The target is an ABM domain-containing protein from Gammaproteobacteria.

Target sequence: MIIVKGSFPIKEDEQPDALALVQALASASRGERGCLAYEVYLQADAPRVIMVWQQWSNLDALEIHFGSEHVGAFLDAIPDMIDGDVTSARFDVSSMDGDPIVEEVGEIVPMVLADNIILH

Starting nanobody, numbered sequentially like the target: QVKLEESGGGLVQAGGSLRLSCAASERKFISIGTAWFRQAPGAEREFVAVISWFDATKYYADSVKGRFTISRDNAKVTVYLQMNNLKREDTAVYFCAVNLGFGIQTNPEYYEYWGQGTQVTVSS

Structure prediction before any mutation:
Amino acid sequence: MIIVKGSFPIKEDEQPDALALVQALASASRGERGCLAYEVYLQADAPRVIMVWQQWSNLDALEIHFGSEHVGAFLDAIPDMIDGDVTSARFDVSSMDGDPIVEEVGEIVPMVLADNIILH
Amino acid sequence: QVKLEESGGGLVQAGGSLRLSCAASERKFISIGTAWFRQAPGAEREFVAVISWFDATKYYADSVKGRFTISRDNAKVTVYLQMNNLKREDTAVYFCAVNLGFGIQTNPEYYEYWGQGTQVTVSS
């Protein structure tokens, strides 16, 4: 299973239109084979930052997703609305032993912070 | 699938300049995120620069900051690395790479698609 998180800082006056674009992307993506989740969030302390949380069954499903017409349409429309650094992270979930990961925090791949998109 | 093709490498004197190009077979993949890595003989592959689809996000290794510039031409579906004030330490094979997770990573293990590489040699 693959988890993808993306964060999109939006121009002050573009937030409603950008949110509509991200929601349309999410709606279309949920219909794809291998899409397990595609959820849209606003950052509570900075609601102009739109976050997308995605879950995919495998890399083949994710590759088909990035090749889709609805992703292409999103990537054509959103750049003029961006104000700041777009960040993302991908997590490859390979196995679990049935215990909550919270108790073993060191096994969680850190998310990208601040001014770049880094997995360490 | 996705094919990446580097060009623009060669021999240059120290203090000189080169521009590398990375062309992708499909517009949508070079649009997500493209990075340059380099590998000197006997060394591990090293991050150089990355550009996001949005042009708002560019990151450079400390060793190349102020000398190298990454850029994108959407009409030509091409990412460039302008290398100025080249040093002997910049001698390496340079690779472009694309990542499917919105494309900005400094760790080479997260890149699925790689070019064949182009040699850059800086002479004294």
């Amino acid at each position: 299973m693959i988890i993808v998180k993306g964060s999109f800082p939006i121009k002050e006056d573009e937030q409603p239109d950008a949110l509509a674009l991200v929601q349309a992307l999410a709606s279309a993506s949920r219909g794809e084979r291998g899409c397990l989740a595609y959820e849209v969030y606003l950052q509570a302390d900075a609601p102009r930052v739109i976050m997308v949380w995605q879950q995919w069954s495998n890399l083949d499903a994710l590759e088909i997703h990035f090749g889709s017409e609805h992703v292409g349409a999103f990537l054509d429309a959103i750049p003029d609305m961006i104000d700041g650094d777009v960040t993302s992270a991908r997590f490859d979930v390979s196995s679990m032993d049935g215990d909550p990961i919270v108790e073993e925090v060191g096994e969680i791949v850190p998310m990208v912070l601040a001014d770049n998109i880094i997995l360490h | 699938q996705v094919k990446l093709e580097e060009s623009g490498g060669g021999l240059v004197q120290a203090g000189g300049s080169l521009r590398l190009s990375c062309a992708a077979s499909e517009r949508k993949f070079i649009s997500i995120g493209t990075a340059w890595f380099r590998q000197a003989p006997g060394a591990e592959r090293e991050f150089v620069a990355v550009i996001s689809w949005f042009d708002a996000t560019k990151y450079y290794a400390d060793s190349v900051k102020g000398r190298f510039t990454i850029s994108r031409d959407n009409a030509k579906v091409t990412v460039y690395l302008q290398m100025n004030n080249l040093k002997r330490e910049d001698t390496a094979v340079y690779f472009c790479a694309v990542n499917l997770g919105f494309g900005i990573q400094t760790n080479p293990e997260y890149y699925e698609y790689w070019g064949q590489g182009t040699q850059v040699t800086v002479s004294s």

All structures and binding effects here come from computer predictions, and none has been confirmed by experiment.

## Binder positions 57 and 112

Should we anticipate weaker binding from T57→R in CDR2 plus E112→D in CDR3? No, better binding is predicted, and both mutations carry forward.

The starting nanobody has no reliably modelled placement. Now R57 forms a salt bridge with the target's D85, while D112 forms one with its R90 and rests against its L59. Matching charges may anchor the binder, though neither mutation is tested alone.

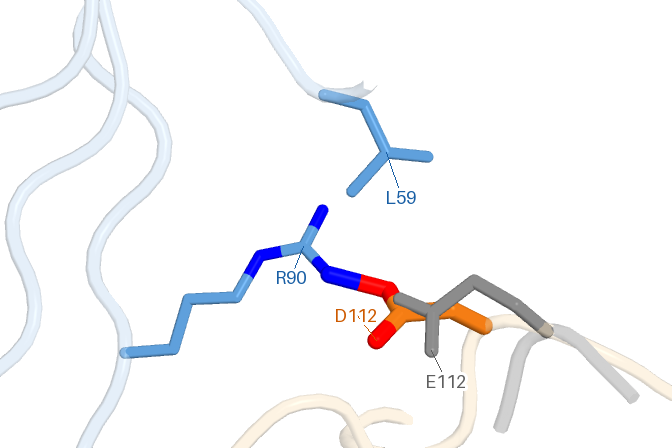
E112→D beside target L59 and R90, with the old side chain gray, the new one orange and target residues blue. These views use one predicted model apiece and draw its polar contacts as dashes; the description keeps to bonds found in a majority of the models.

## Binder positions 54 and 113

Would F54→L in CDR2 with Y113→W in CDR3 be preferred over the best design so far? No, the predictions are about level, so neither is kept.

F54 touches the target's F8, L75, I78, P79 and V86, while the smaller leucine retains only F8 and V86. Tryptophan trades tyrosine's hydrogen bond to target E63 for packing. The binder shifts, and the contacts don't explain why these losses cost so little.

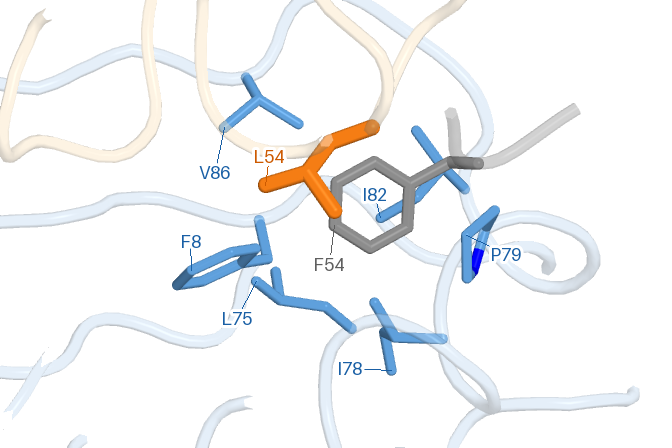
F54→L with target F8, L75, I78, P79, I82 and V86.

## Binder position 59

Does Y59→H in CDR2 make binding stronger or weaker? Neither, by prediction, and tyrosine stays.

Neither side chain holds a steady contact with the target in this pose, which probably explains the tie.

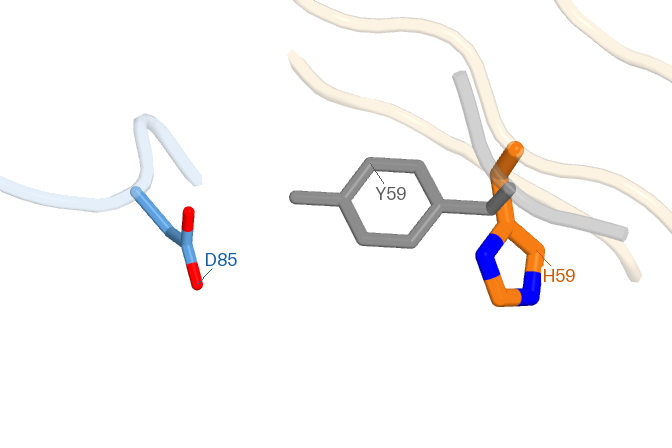
Y59→H with target D85.

## Binder positions 54 and 103

What is the expected effect of F54→V in CDR2 and G103→A in CDR3? Essentially none, so the pair is left behind.

Like leucine, valine keeps only the target's F8 and V86. G103 merely grazes target S88, whereas A103 hydrogen-bonds to it through its backbone. The binder shifts, and gains may offset losses.

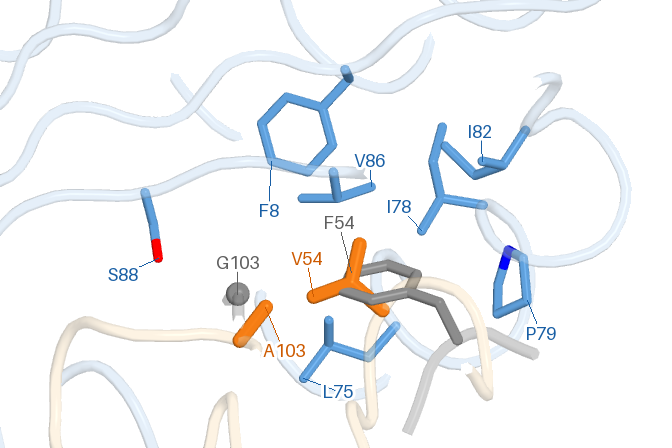
F54→V and G103→A with target F8, L75, I78, P79, I82, V86 and S88.

## Binder positions 29 and 100

Would we anticipate a drop in binding from F29→M in CDR1 and L100→F in CDR3? No, comparable binding is anticipated, and the best design so far stands.

F29 lies against the target's E63 and F66, but methionine only brushes F66 and G67. The larger F100 adds target L59 to leucine's contacts with L62, E63 and F66, perhaps compensating.

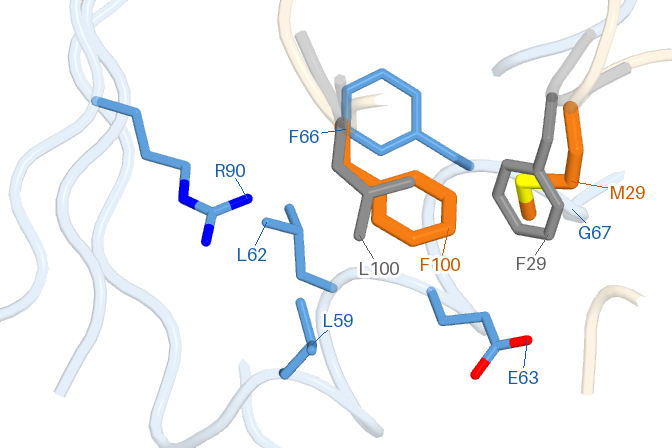
L100→F and F29→M with target L59, L62, E63, F66, G67 and R90.

## Binder position 28

Is K28→N in CDR1 preferable for engaging the target? Yes, it is predicted to bind far better and becomes the best design so far.

Lysine simply leans on the target's G67 and G72. Asparagine hydrogen-bonds to the backbone of target F66 and S68 and touches L75. Its short amide seems well suited to the exposed backbone where a helix ends. The gain comes even as binder R57 swaps its D85 salt bridge for a hydrogen bond to the target's V86 backbone.

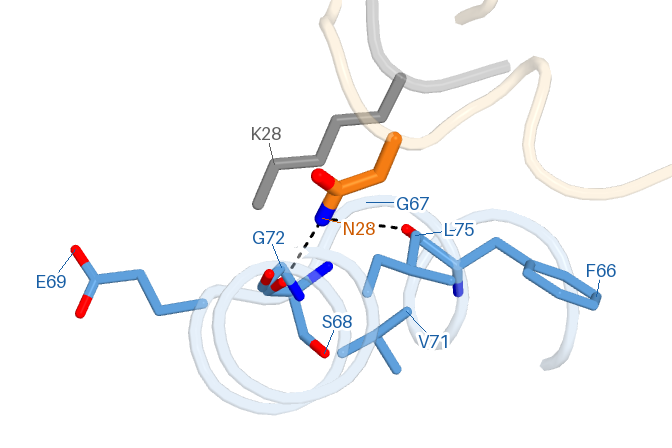
K28→N with target F66, G67, S68, E69, V71, G72 and L75.

## Binder positions 54 and 101

Is binding stronger or weaker with F54→V in CDR2 and G101→N in CDR3? Weaker, the prediction says, so both are dropped.

Valine gives up the target's F8, L75 and V86 and scarcely reaches P79. G101 uses its backbone to hydrogen-bond with target S88 and the backbone of R90, but asparagine bonds only to S88. Either change could be responsible.

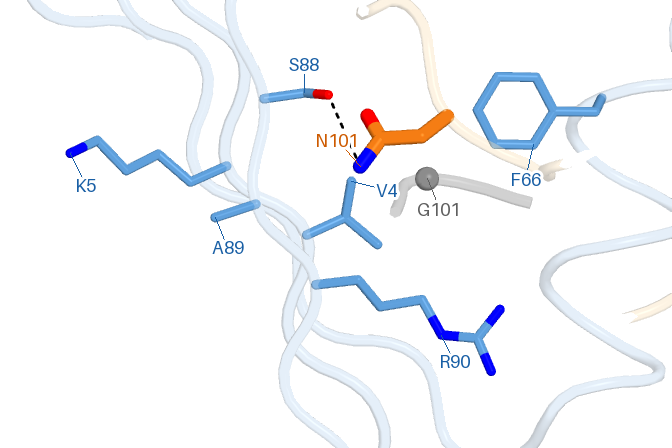
G101→N with target V4, K5, F66, S88, A89 and R90.

## Binder positions 54 and 103 with N28

What should we expect from F54→V and G103→A now that N28 is present? Diminished binding is expected, and the pair is set aside.

A103 again bonds to target S88. V54 holds the target's V86 and picks up I82 but loses F8 and L75, and binder F102 leaves target R90. The same pair tied earlier, so its effect appears to depend on the surrounding interface.

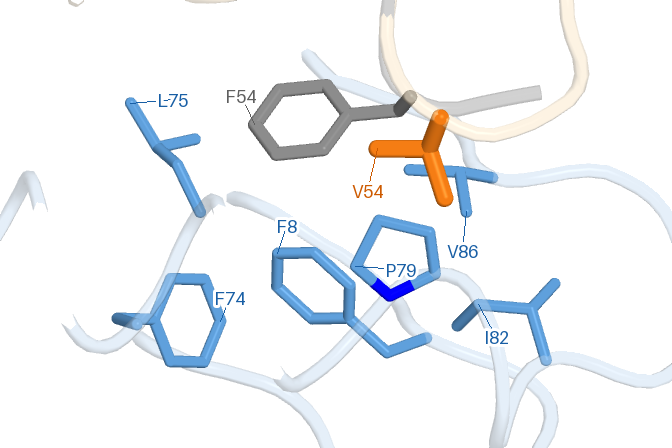
F54→V with target F8, F74, L75, P79, I82 and V86.

## Binder positions 32 and 54

Would I32→L in CDR1 with F54→V be anticipated to bind less well? Yes, weaker binding is predicted, and neither carries forward.

L32 adds target L75 to isoleucine's F66 contact, but V54 is left touching only I82. The binder moves, and its L100 and G101 lose backbone hydrogen bonds to target R90 and S88, which may outweigh the added packing.

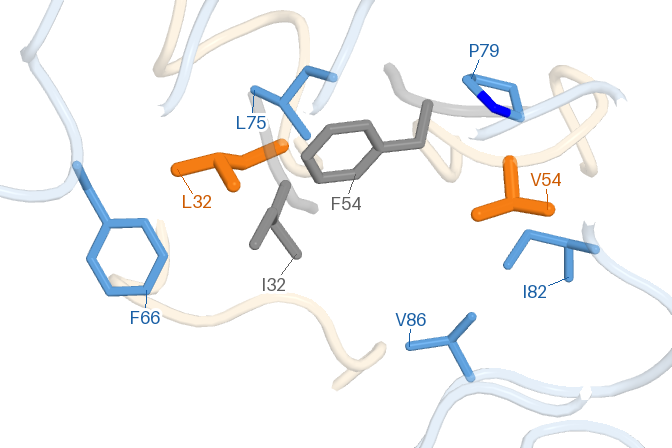
F54→V and I32→L with target F66, L75, P79, I82 and V86, the old binder laid onto the new pose.

## Binder position 101

Would G101→N alone be preferred? No, the best design so far is predicted to bind better, so glycine remains.

Asparagine again bonds to target S88, while the backbone bonds from binder positions 100 and 101 to target R90 disappear. Glycine probably lets CDR3 lie close along this strand in a way asparagine cannot.

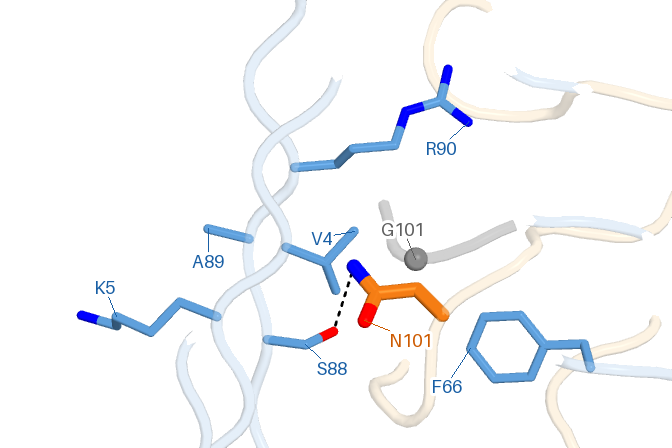
G101→N with target V4, K5, F66, S88, A89 and R90.

## Binder positions 32 and 101

Stronger or weaker when I32→L joins G101→N? Weaker in the model, and both are discarded.

L32 reaches target L75 as well as F66, but the pose shifts and the same backbone bonds to R90 vanish. Extra hydrophobic contact in CDR1 apparently cannot repair CDR3's fit.

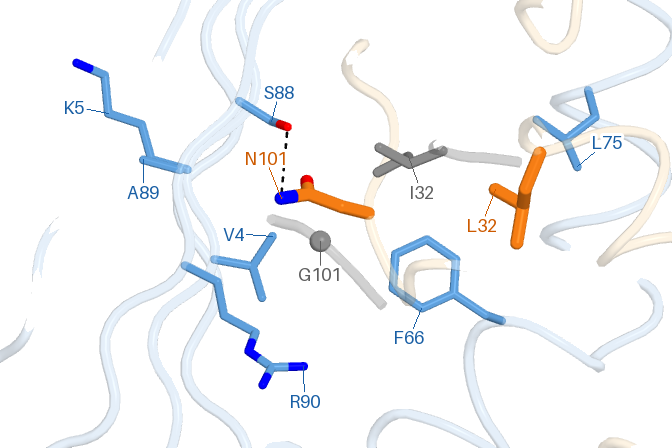
G101→N and I32→L with target V4, K5, F66, L75, S88, A89 and R90.

## Binder positions 31 and 99

What effect is expected from S31→K in CDR1 and N99→L in CDR3? They are expected to enhance binding, and both join the best design so far.

Serine hardly reaches target L75. Lysine is long enough to lie against it and form a salt bridge with D76. Position 99 goes from no steady contact to a faint one with target R90. K31 looks the likelier contributor, but it is not tested alone.

The binder also shifts, bringing its I32, W53 and F54 against target L75, I78 and I82, respectively. F54 leaves L75, and G101 loses its bond to S88.

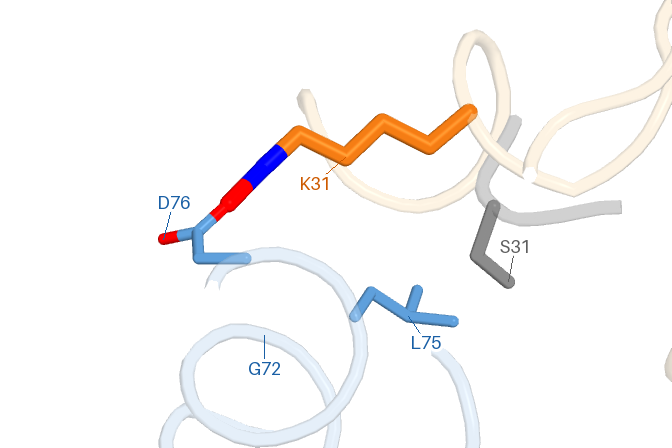
S31→K with target G72, L75 and D76, the old binder laid onto the new pose.

## Binder positions 54 and 102

Do we anticipate weaker binding from F54→V with F102→L in CDR3? Yes, that is the prediction, so both phenylalanines stay.

F102 nestles among the target's V4, F8, F66, F74 and L75, whereas leucine reaches only F8. Valine keeps target I82 and V86 but loses D85. The pose changes, and an underfilled hydrophobic pocket is a plausible cause of the decline.

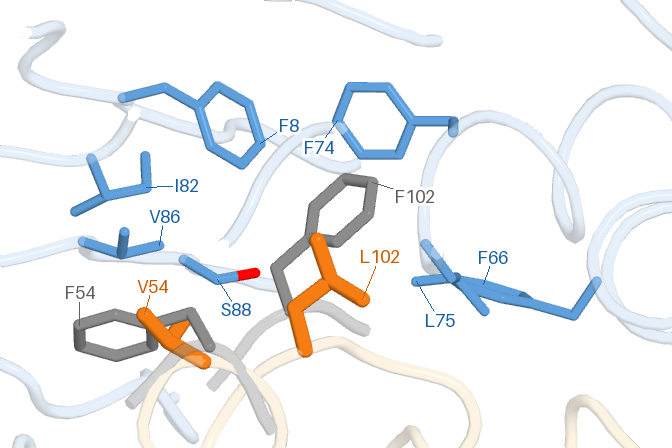
F102→L and F54→V with target F8, F66, F74, L75, I82, V86 and S88.

## Binder positions 99 and 112

Would L99→M and D112→L, both in CDR3, be preferred? No, they are predicted to bind far worse and are not kept.

Methionine loses leucine's faint touch on target R90. L112 rests against R90 but cannot form aspartate's salt bridge, and it loses target L59. The binder shifts, pulling its W53 off target F8 and I78. The missing charge is the likelier culprit, though the pair cannot establish that.

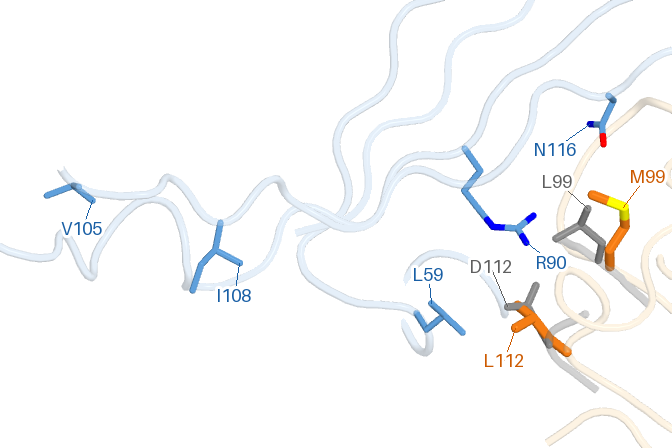
D112→L and L99→M with target L59, R90, V105, I108 and N116.

## Binder position 32

Does I32→L alone give stronger or weaker binding? Weaker binding is predicted, so isoleucine stays.

Both isomers touch the target's F66 and L75, so the local contacts don't explain it. Leucine's different branching may nudge the binder, whose Q1, W53 and F54 lose contacts with target E63, L75 and I82, respectively.

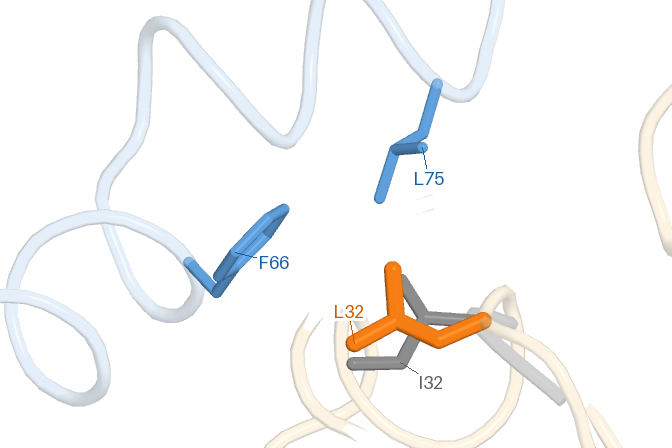
I32→L with target F66 and L75.

## What this target wants

The best design overall carries K28→N, S31→K, T57→R, N99→L and E112→D. It has a confidently modelled interface and is predicted to bind far better than the start.

Final sequence: QVKLEESGGGLVQAGGSLRLSCAASERNFIKIGTAWFRQAPGAEREFVAVISWFDARKYYADSVKGRFTISRDNAKVTVYLQMNNLKREDTAVYFCAVLLGFGIQTNPEYYDYWGQGTQVTVSS

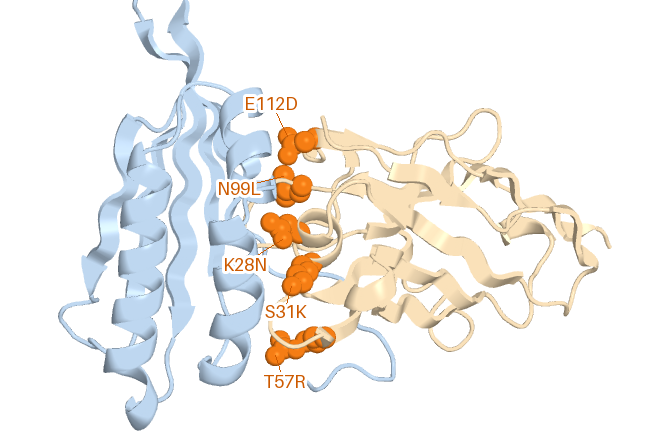
The final complex, with the target pale blue, the binder pale orange and the changed side chains as orange spheres.

The predictions favor large hydrophobic side chains at the center. Binder F102 and W53 cover the target surface around F8 and L75, F54 meets I82 and V86, and F29, I32 and L100 gather around F66.

Around that core, they favor matched polar partners. Binder N28, the clearest single gain, bonds to the backbone of target F66 and S68. Positive R27 and K31 face target D76, R57 faces D85, and negative D112 faces R90. Binder Y113 and the N-terminal backbone hydrogen-bond to target E63.

The predictions argue against asparagine in place of the binder's G101 and leucine in place of its I32. With less certainty, since those mutations came in pairs, they also discourage shrinking F54 or F102 and removing the charge at 112.